Designing an antibody against NinB

The site on NinB, a protein from Gammaproteobacteria, posed a mixed chemical problem. Aromatic and aliphatic side chains lay among acidic residues, with a basic strand nearby, so an antibody had to cover greasy surface without burying charges that lacked partners.

Target sequence: MTSQTFILPPEVADRDRIADNLRAFVMAALPGKRLKVVVQEAKKRRSDEQNRYLWGVVYPTILHSGQLDGWTAEDLHEYFLGEVFGWETVSGFGRKRMRPIRRSSGLSTTDFADYIARIQQRMAELGVYVPDPNE

Starting antibody Fv: VH: EVQLVQSGAEVKKPGSSVKVSCKASGYIFTFYGINWVRQAPGQGLEWMGEIPLYADKTFYAQKFQGRVTITADKSTSTAYMELSSLRSEDTAVYYCARAGPPKRGSGLMVYWGQGTTVTVSS VL: DIQMTQSPSSLSASVGDRVTITCRISENIYKYLAWYQQKPGKAPKLLIYAADKLEDGVPSRFSGSGSGTDFTLTISSLQPEDFATYYCQHYDYPPATFGQGTKLEIK

Co-folded model of the target and the binder:
């Protein structure tokens, strides 16, 4: 067992309940070993919010523009990851293809902003408006 | 409507080079690749190479490696295929065809240019 | 490289006949196989993609089947405009490869 995470919300009743579980886990974990416990502010999972915006707004907006026949949302995702973060060549069984270097899941706030800004710029050049995340 | 319009017929001497153009319209040029396919008289279709346009990699058939150069000018939505050290067996019709999106199966060729006849004779 | 073999190389048939053309590939390409029709002096025209899917505007008498290494194109009732050369093509990843072609002639 490498690590365990407990999320303590600000509400007292929920925090108390989870803290009891944390105490029980800590007292039973790795008997005979020194333990390290890290307490830090829990941040919202950016990947869930990023996915809702990308797949619910960005890619549908581009596809509904009618300028890309034969494309799916998955194709756009792969294209823009490659466009923004670069492509690599993958070989297998005598065949070659291009693949994006980066994955979208869990992009940093800075990387996500760059990704969106590049998509918006590219599509604006083609007359397609892609809304901001908070519109 | 998607259109691929190729340059006109060419007559060349052995040992020279030919450069065929393929002007694309009706779609976003850099979101698709361009294939080059040739057909000698009475013969089958032969894939020469692809420029994906969304990446900095060009793919060539092994038979043509070293003699073919495929390029594009994104500002004019035009792809080019140049074949050097021409021989009589390079006499053929040369086609451009649009590749699909950057995914498995992108080699499907729905839209073709009209073809460019290149004749190599002494 | 992937080897592709069409059978037969040529075929004579009459209007109304049922025609079958086969394509065998040296490696498993799942369903990334297309069929094209070409008439003299014209660019190839896509008929079938993904082994069995009919391209828009192609008559329903054309059908495709197969997966892996063995594929067929069938014309259920041959029409005068179907006399042409037919090519199979794999299109998974570069290099793309065409079969040698099957010339369909009127008897």
């Amino acid at each position: 067992m490498t690590s365990q995470t407990f999320i303590l919300p600000p509400e007292v009743a929920d925090r108390d309940r989870i803290a009891d579980n944390l105490r029980a886990f800590v007292m039973a974990a790795l008997p005979g070993k020194r333990l390290k416990v890290v307490v830090q502010e829990a941040k919202k999972r950016r990947s869930d919010e990023q996915n809702r915006y990308l797949w619910g707004v960005v890619y549908p907006t581009i596809l509904h523009s009618g300028q890309l026949d034969g494309w799916t949302a998955e194709d756009l995702h792969e294209y823009f990851l490659g466009e923004v973060f670069g492509w690599e060549t993958v070989s297998g069984f005598g065949r070659k293809r291009m693949r994006p270097i980066r994955r979208s899941s869990g992009l940093s706030t800075t990387d996500f902003a760059d990704y969106i800004a590049r998509i918006q710029q590219r599509m604006a050049e083609l007359g397609v408006y892609v809304p901001d995340p908070n519109e | 409507e998607v259109q691929l319009v190729q340059s006109g017929a060419e007559v060349k001497k052995p040992g020279s080079s030919v450069k065929v153009s393929c002007k694309a319209s009706g779609y976003i040029f850099t979101f698709y690749g361009i294939n080059w396919v040739r057909q000698a008289p009475g013969q089958g279709l032969e894939w020469m190479g692809e420029i994906p346009l969304y990446a900095d990699k060009t793919f060539y058939a092994q038979k043509f490696q070293g003699r073919v150069t495929i390029t594009a000018d994104k500002s004019t939505s035009t792809a080019y295929m140049e074949l050097s050290s021409l021989r009589s067996e390079d006499t053929a019709v040369y086609y451009c065809a649009r590749a699909g999106p950057p995914k498995r199966g992108s080699g499907l060729m729905v839209y073709w240019g009209q073809g460019t006849t290149v004749t190599v004779s002494s | 490289d992937i080897q592709m073999t069409q059978s037969p190389s040529s075929l004579s048939a009459s209007v109304g006949d049922r025609v079958t053309i086969t394509c065998r590939i040296s490696e498993n390409i799942y369903k990334y196989l297309a069929w094209y029709q070409q008439k003299p002096g014209k660019a190839p025209k896509l008929l079938i993609y993904a082994a069995d899917k009919l391209e828009d505007g192609v008559p329903s008498r054309f059908s495709g089947s197969g997966s892996g290494t063995d594929f067929t194109l069938t014309i259920s009732s041959l029409q005068p405009e179907d006399f042409a050369t037919y090519y199979c093509q794999h299109y998974d990843y570069p290099p793309a490869t065409f079969g040698q072609g099957t010339k369909l002639e009127i008897k």

All structures and binding outcomes here were estimated by computation, and none was measured. Numbering is sequential along each chain. Antibody residues are marked heavy-chain or light-chain, and unmarked residues belong to NinB.

The first mutant was heavy-chain T30Q+Y32R+F59W+R98N. The threonine had hydrogen-bonded to R122, the tyrosine to D69 and W71, the phenylalanine had rested against K96 and M98, and the arginine had formed a salt bridge with D69. Predicted affinity fell. The glutamine made a backbone hydrogen bond with Y79, the new arginine kept only the bond to the D69 backbone, the tryptophan grazed M98, and the asparagine had no lasting contact. Lost pairings around D69 and W71 may have contributed, though no mutation could be singled out.

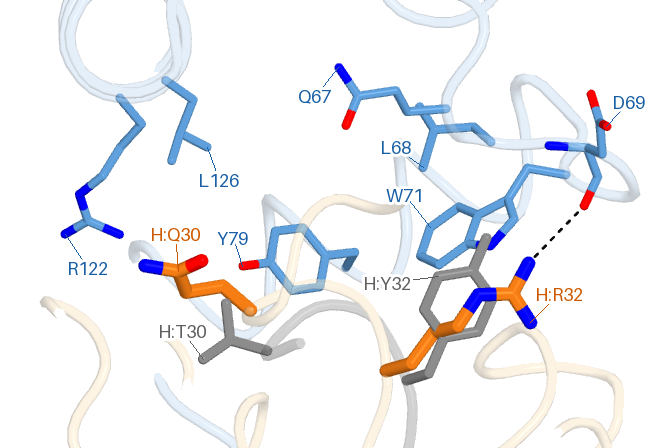
Heavy-chain Y32R and T30Q are shown near D69, W71, Y79 and R122, with old side chains gray, new ones orange and target residues blue. Only one of the repeated predictions is pictured each time, with dashes for its possible hydrogen bonds; the discussion ignores those that don't recur across predictions.

Heavy-chain K103P, again made on the starting design, removed a salt bridge with D75. Predicted affinity held steady. The proline lay against E78, and heavy-chain F59 lost touch with K96. The bridge seemed dispensable, as exposed ion pairs often are.

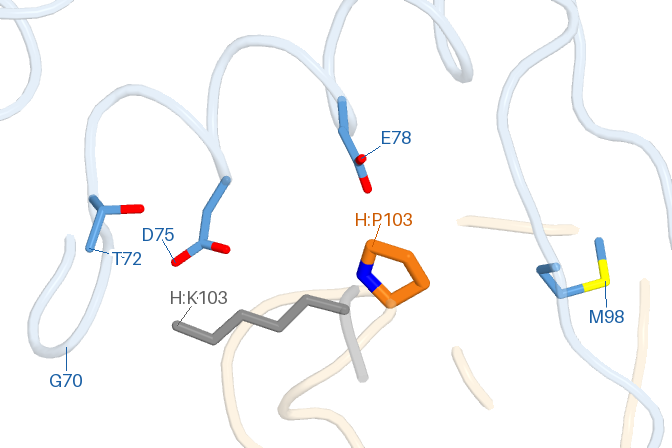
Heavy-chain K103P is shown with T72, D75, E78 and M98.

Next came heavy-chain T30D+F59W+P102M with light-chain Y93D. In that order, the old residues had touched R122; K96 and M98; W71, Y79 and W87; and R95 and R97. Predicted affinity was about unchanged. The aspartates formed salt bridges with R122 and R97, the tryptophan added R97, and the methionine added E78. The cost of stripping water from charges may have offset these gains.

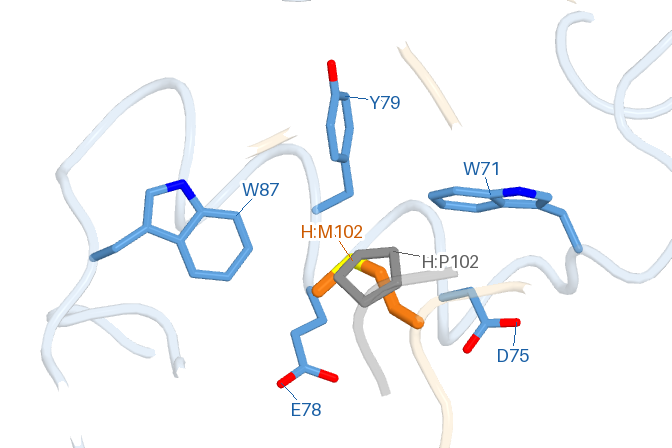
Heavy-chain P102M is shown with W71, E78, Y79 and W87.

Heavy-chain Y54F + light-chain Y93D replaced two tyrosines, the first lying against Y79 and W87, the second against R95 and R97. Predicted affinity stayed level. The phenylalanine kept the old contacts and reached M98, while the aspartate turned a hydrogen bond with R97 into a salt bridge. Neither hydroxyl appeared essential.

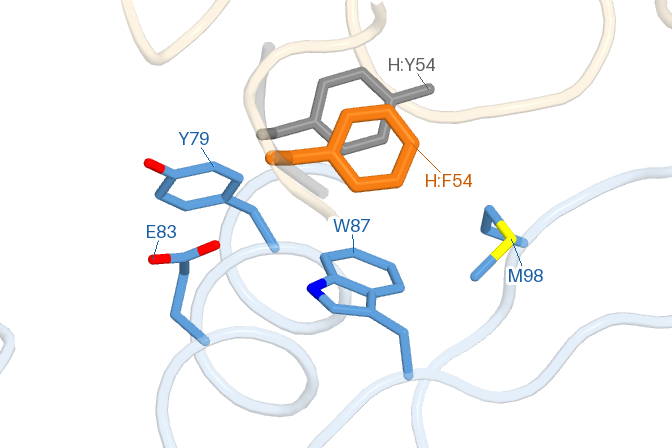
Heavy-chain Y54F is shown with Y79, E83, W87 and M98.

Heavy-chain K103I put a branched hydrocarbon in place of the lysine paired with D75. There was no clear change in predicted affinity. The isoleucine met E78 and W87, perhaps trading the ion pair for nonpolar contact of similar worth.

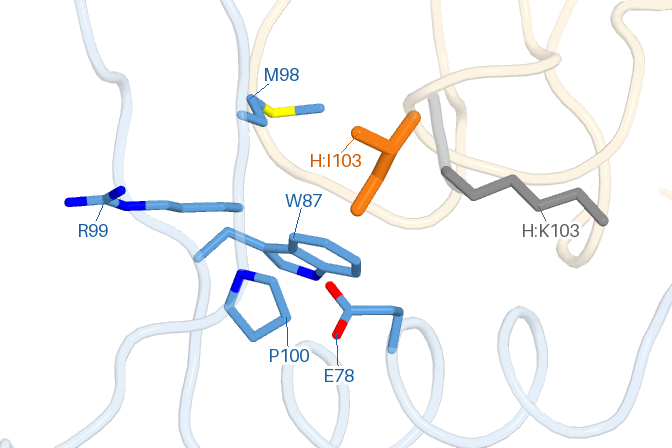
Heavy-chain K103I is shown near E78, W87 and M98, with the old binder laid onto the new pose.

Heavy-chain F31W enlarged a CDR-H1 ring surrounded by L68, W71, Y79, F80, R122 and L126. This lowered predicted affinity. The tryptophan reached L76 and M123 but lost R122, suggesting that the pocket admitted the bigger ring only with a poorer fit.

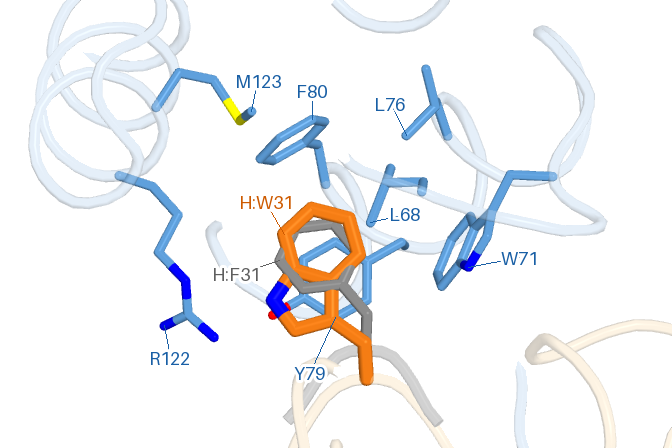
Heavy-chain F31W is shown among L68, W71, L76, Y79, F80, R122 and M123.

Light-chain P94A changed a CDR-L3 residue whose backbone hydrogen-bonded to that of K96. Predicted affinity rose, making this the best design so far, and the mutation was carried forward. The alanine kept the same bond, while heavy-chain Y32 lost its bond to the D69 backbone, so the contacts did not explain the gain. Removing the proline ring may have let the loop settle more easily against the target strand.

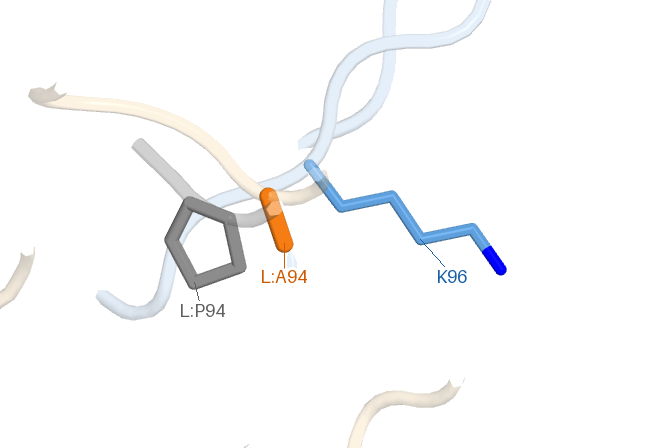
Light-chain P94A is shown beside K96.

On that background came heavy-chain K103A + light-chain A94W. The lysine now touched E74 and D75 and paired with E78, but also sat near the like charge of R97; the alanine held the K96 backbone. Predicted affinity remained much the same. The new alanine still touched D75 and E78, and the tryptophan kept the backbone bond while spreading over K96, R97 and M98. Either both changes mattered little or they canceled.

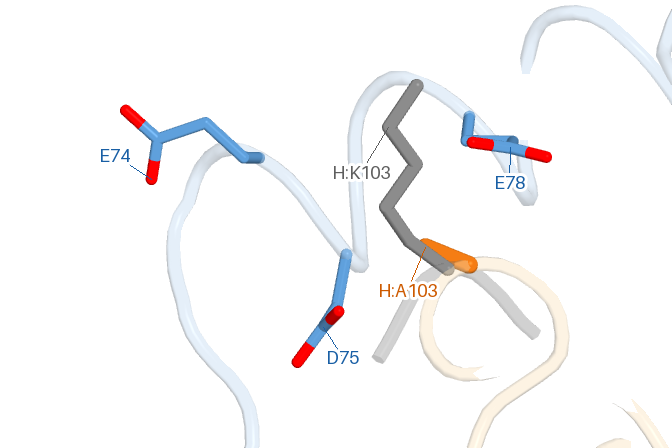
Heavy-chain K103A is shown with E74, D75 and E78.

Heavy-chain F31Y added a hydroxyl to the ring nestled among L68, W71, Y79, R122 and L126. Predicted affinity fell sharply. The tyrosine lost R122 and L126, heavy-chain T30 lost its bond to R122, and heavy-chain K103 lost its bonds to D75 and E78. New contacts elsewhere with L68 and M98 did not compensate. A polar group was probably costly in this largely nonpolar pocket and displaced the ring.

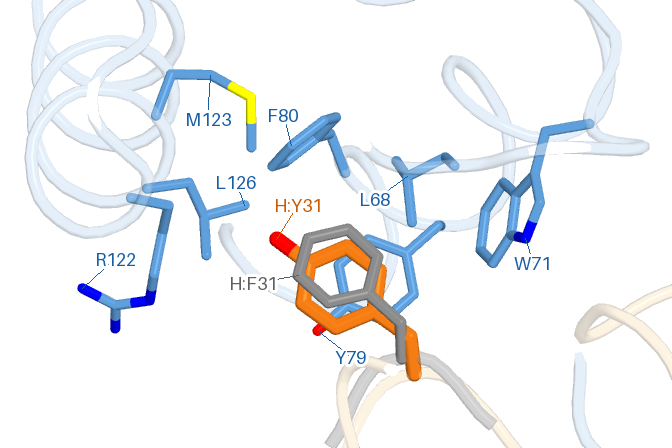
Heavy-chain F31Y is shown among L68, W71, Y79, R122 and L126.

In heavy-chain I28P+R104N, the isoleucine had touched L126, and the arginine had contacted G70 and T72 and formed a salt bridge with D75. Predicted affinity rose, and both mutations joined the best design so far. The proline covered L68 as well as L126, the asparagine hydrogen-bonded to T72 and kept a backbone bond to D75, and heavy-chain Y32 regained the D69 backbone. A stiffer, better-seated CDR-H1 was plausible, but the two effects were not separated.

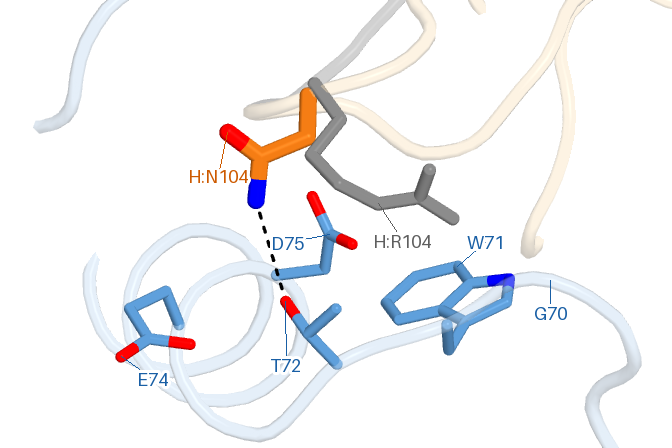
Heavy-chain R104N is shown with G70, T72 and D75.

Heavy-chain Y54A removed the CDR-H2 ring lying against Y79 and W87. Predicted affinity hardly moved. The alanine still touched both and kept the backbone bond to W87, while small gains and losses appeared elsewhere. Backbone placement seemed to matter more here than the ring.

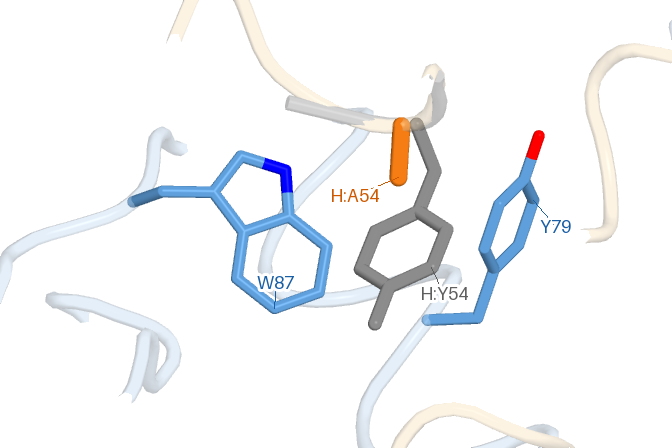
Heavy-chain Y54A is shown with Y79 and W87.

Heavy-chain S106A altered a CDR-H3 residue with no persistent target contact. The prediction for affinity was essentially the same. The alanine also stayed clear of NinB, which likely explained the indifference. Elsewhere, heavy-chain Y111 gained a hydrogen bond to D69 and heavy-chain N104 lost its bond to T72.

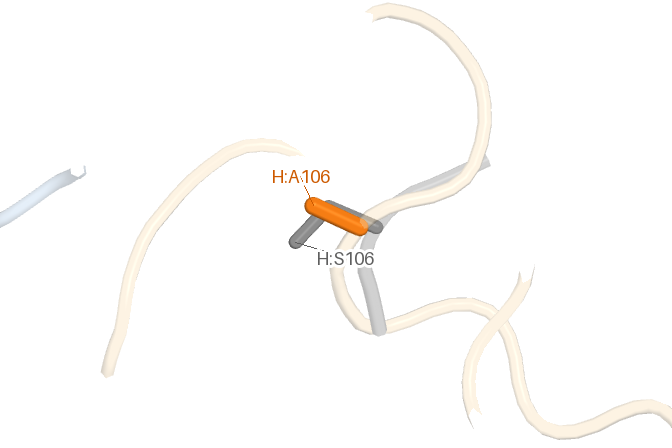
Heavy-chain S106A is shown, with no target residue close enough to draw.

Another mutant combined heavy-chain Y32N+Y54E+P102T with light-chain Y93F. The old residues had engaged, respectively, D69 and W71; Y79 and W87; W71 and Y79; and R95 through R97. A large fall in predicted affinity followed. The asparagine only brushed W71, the threonine lost Y79, and heavy-chain R98 and K103 lost their salt bridges. The glutamate and phenylalanine kept their predecessors' contacts. Disruption around D69 and W71 was again a likely cause, without being isolated.

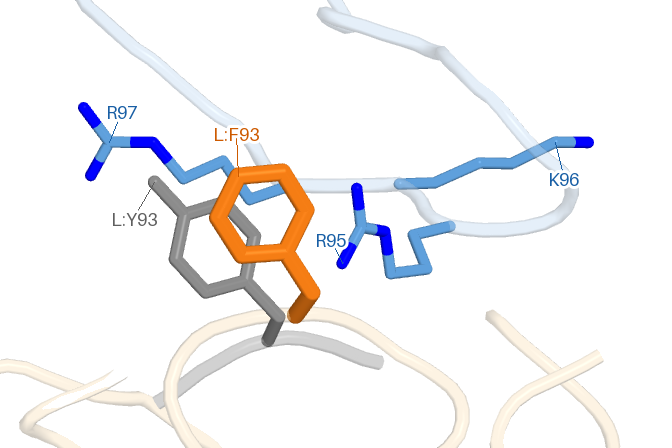
Light-chain Y93F is shown with R95, K96 and R97.

Heavy-chain F59S+K103N replaced the ring covering K96, R97 and M98 and the lysine touching E74, D75 and E78. Predicted affinity dropped. The serine scarcely reached K96, and the asparagine made backbone hydrogen bonds with D75 and R97. Heavy-chain N104 lost its hydrogen bonds, and light-chain D92 its bridge to R97. Since other replacements of the lysine had been tolerated, the missing ring was the likelier cause.

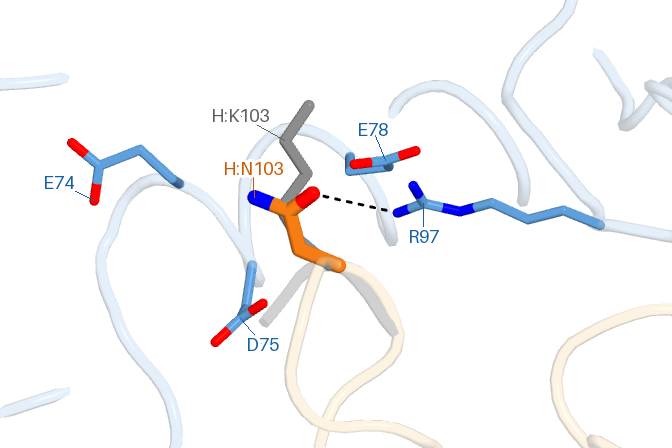
Heavy-chain K103N is shown with E74, D75, E78 and R97.

Heavy-chain Y54A+A99G+K103P was combined with light-chain A96Y. The tyrosine had touched Y79 and W87, the lysine E74, D75 and E78, and neither original alanine had held a stable contact. Predicted affinity rose, and all the mutations were kept. The new alanine preserved the tyrosine's contacts, the proline lay against E78, W87 and M98, and the glycine and new tyrosine made no lasting contact. Heavy-chain P52 and F59 gained M98 and T89, respectively, while heavy-chain N104 lost its hydrogen bonds. Light-chain Y93 left R97 and bonded to R95. Heavy-chain Y54A and K103P had each been neutral alone, so the gain may have come from their combination or from loop reshaping by the other two mutations.

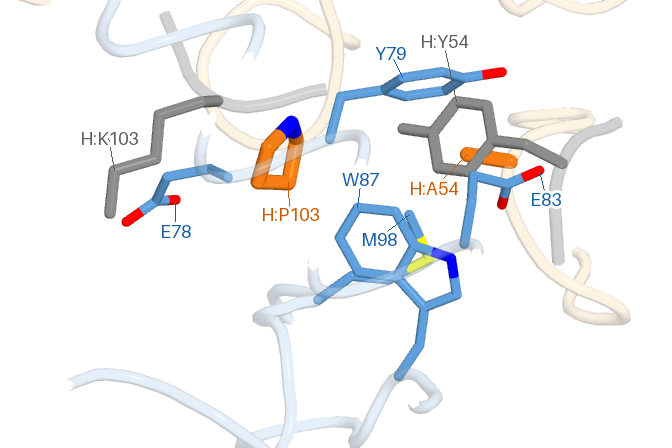
Heavy-chain K103P and Y54A are shown near E78, Y79, W87 and M98, with the old binder laid onto the new pose.

The best design overall carried heavy-chain I28P+Y54A+A99G+K103P+R104N and light-chain P94A+A96Y. Its predicted affinity was far above that of the start, and its interface was modelled with confidence.

Final sequence: VH: EVQLVQSGAEVKKPGSSVKVSCKASGYPFTFYGINWVRQAPGQGLEWMGEIPLAADKTFYAQKFQGRVTITADKSTSTAYMELSSLRSEDTAVYYCARGGPPPNGSGLMVYWGQGTTVTVSS VL: DIQMTQSPSSLSASVGDRVTITCRISENIYKYLAWYQQKPGKAPKLLIYAADKLEDGVPSRFSGSGSGTDFTLTISSLQPEDFATYYCQHYDYAPYTFGQGTKLEIK

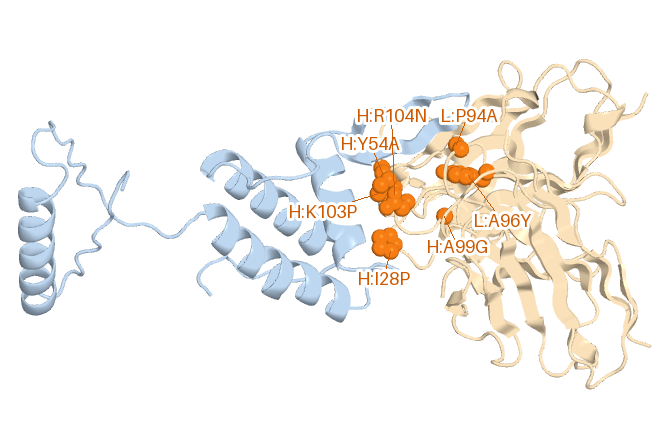
The whole final complex is shown with NinB pale blue, the antibody pale orange and side chains that differ from the start as orange spheres.

The predictions favored an interface anchored by heavy-chain F31 in the pocket of L68, W71, Y79 and L126. Beside it, they favored keeping heavy-chain Y32 for hydrogen bonds to D69 and W71 and heavy-chain R98 for pairing with D69, although both were changed only in combinations. Along the target strand, the preferred arrangement had an aromatic residue at heavy-chain 59 over K96 and M98, alanine rather than proline at light-chain 94, and acidic light-chain E27 and D92 facing R95 and R97. Compact nonpolar residues served at heavy-chain 28, 54 and 101 to 103, while extra salt bridges brought no evident benefit. The changes to avoid, by these predictions, were added bulk or especially a hydroxyl at heavy-chain 31, and combinations that stripped the rings from heavy-chain 32 or 59.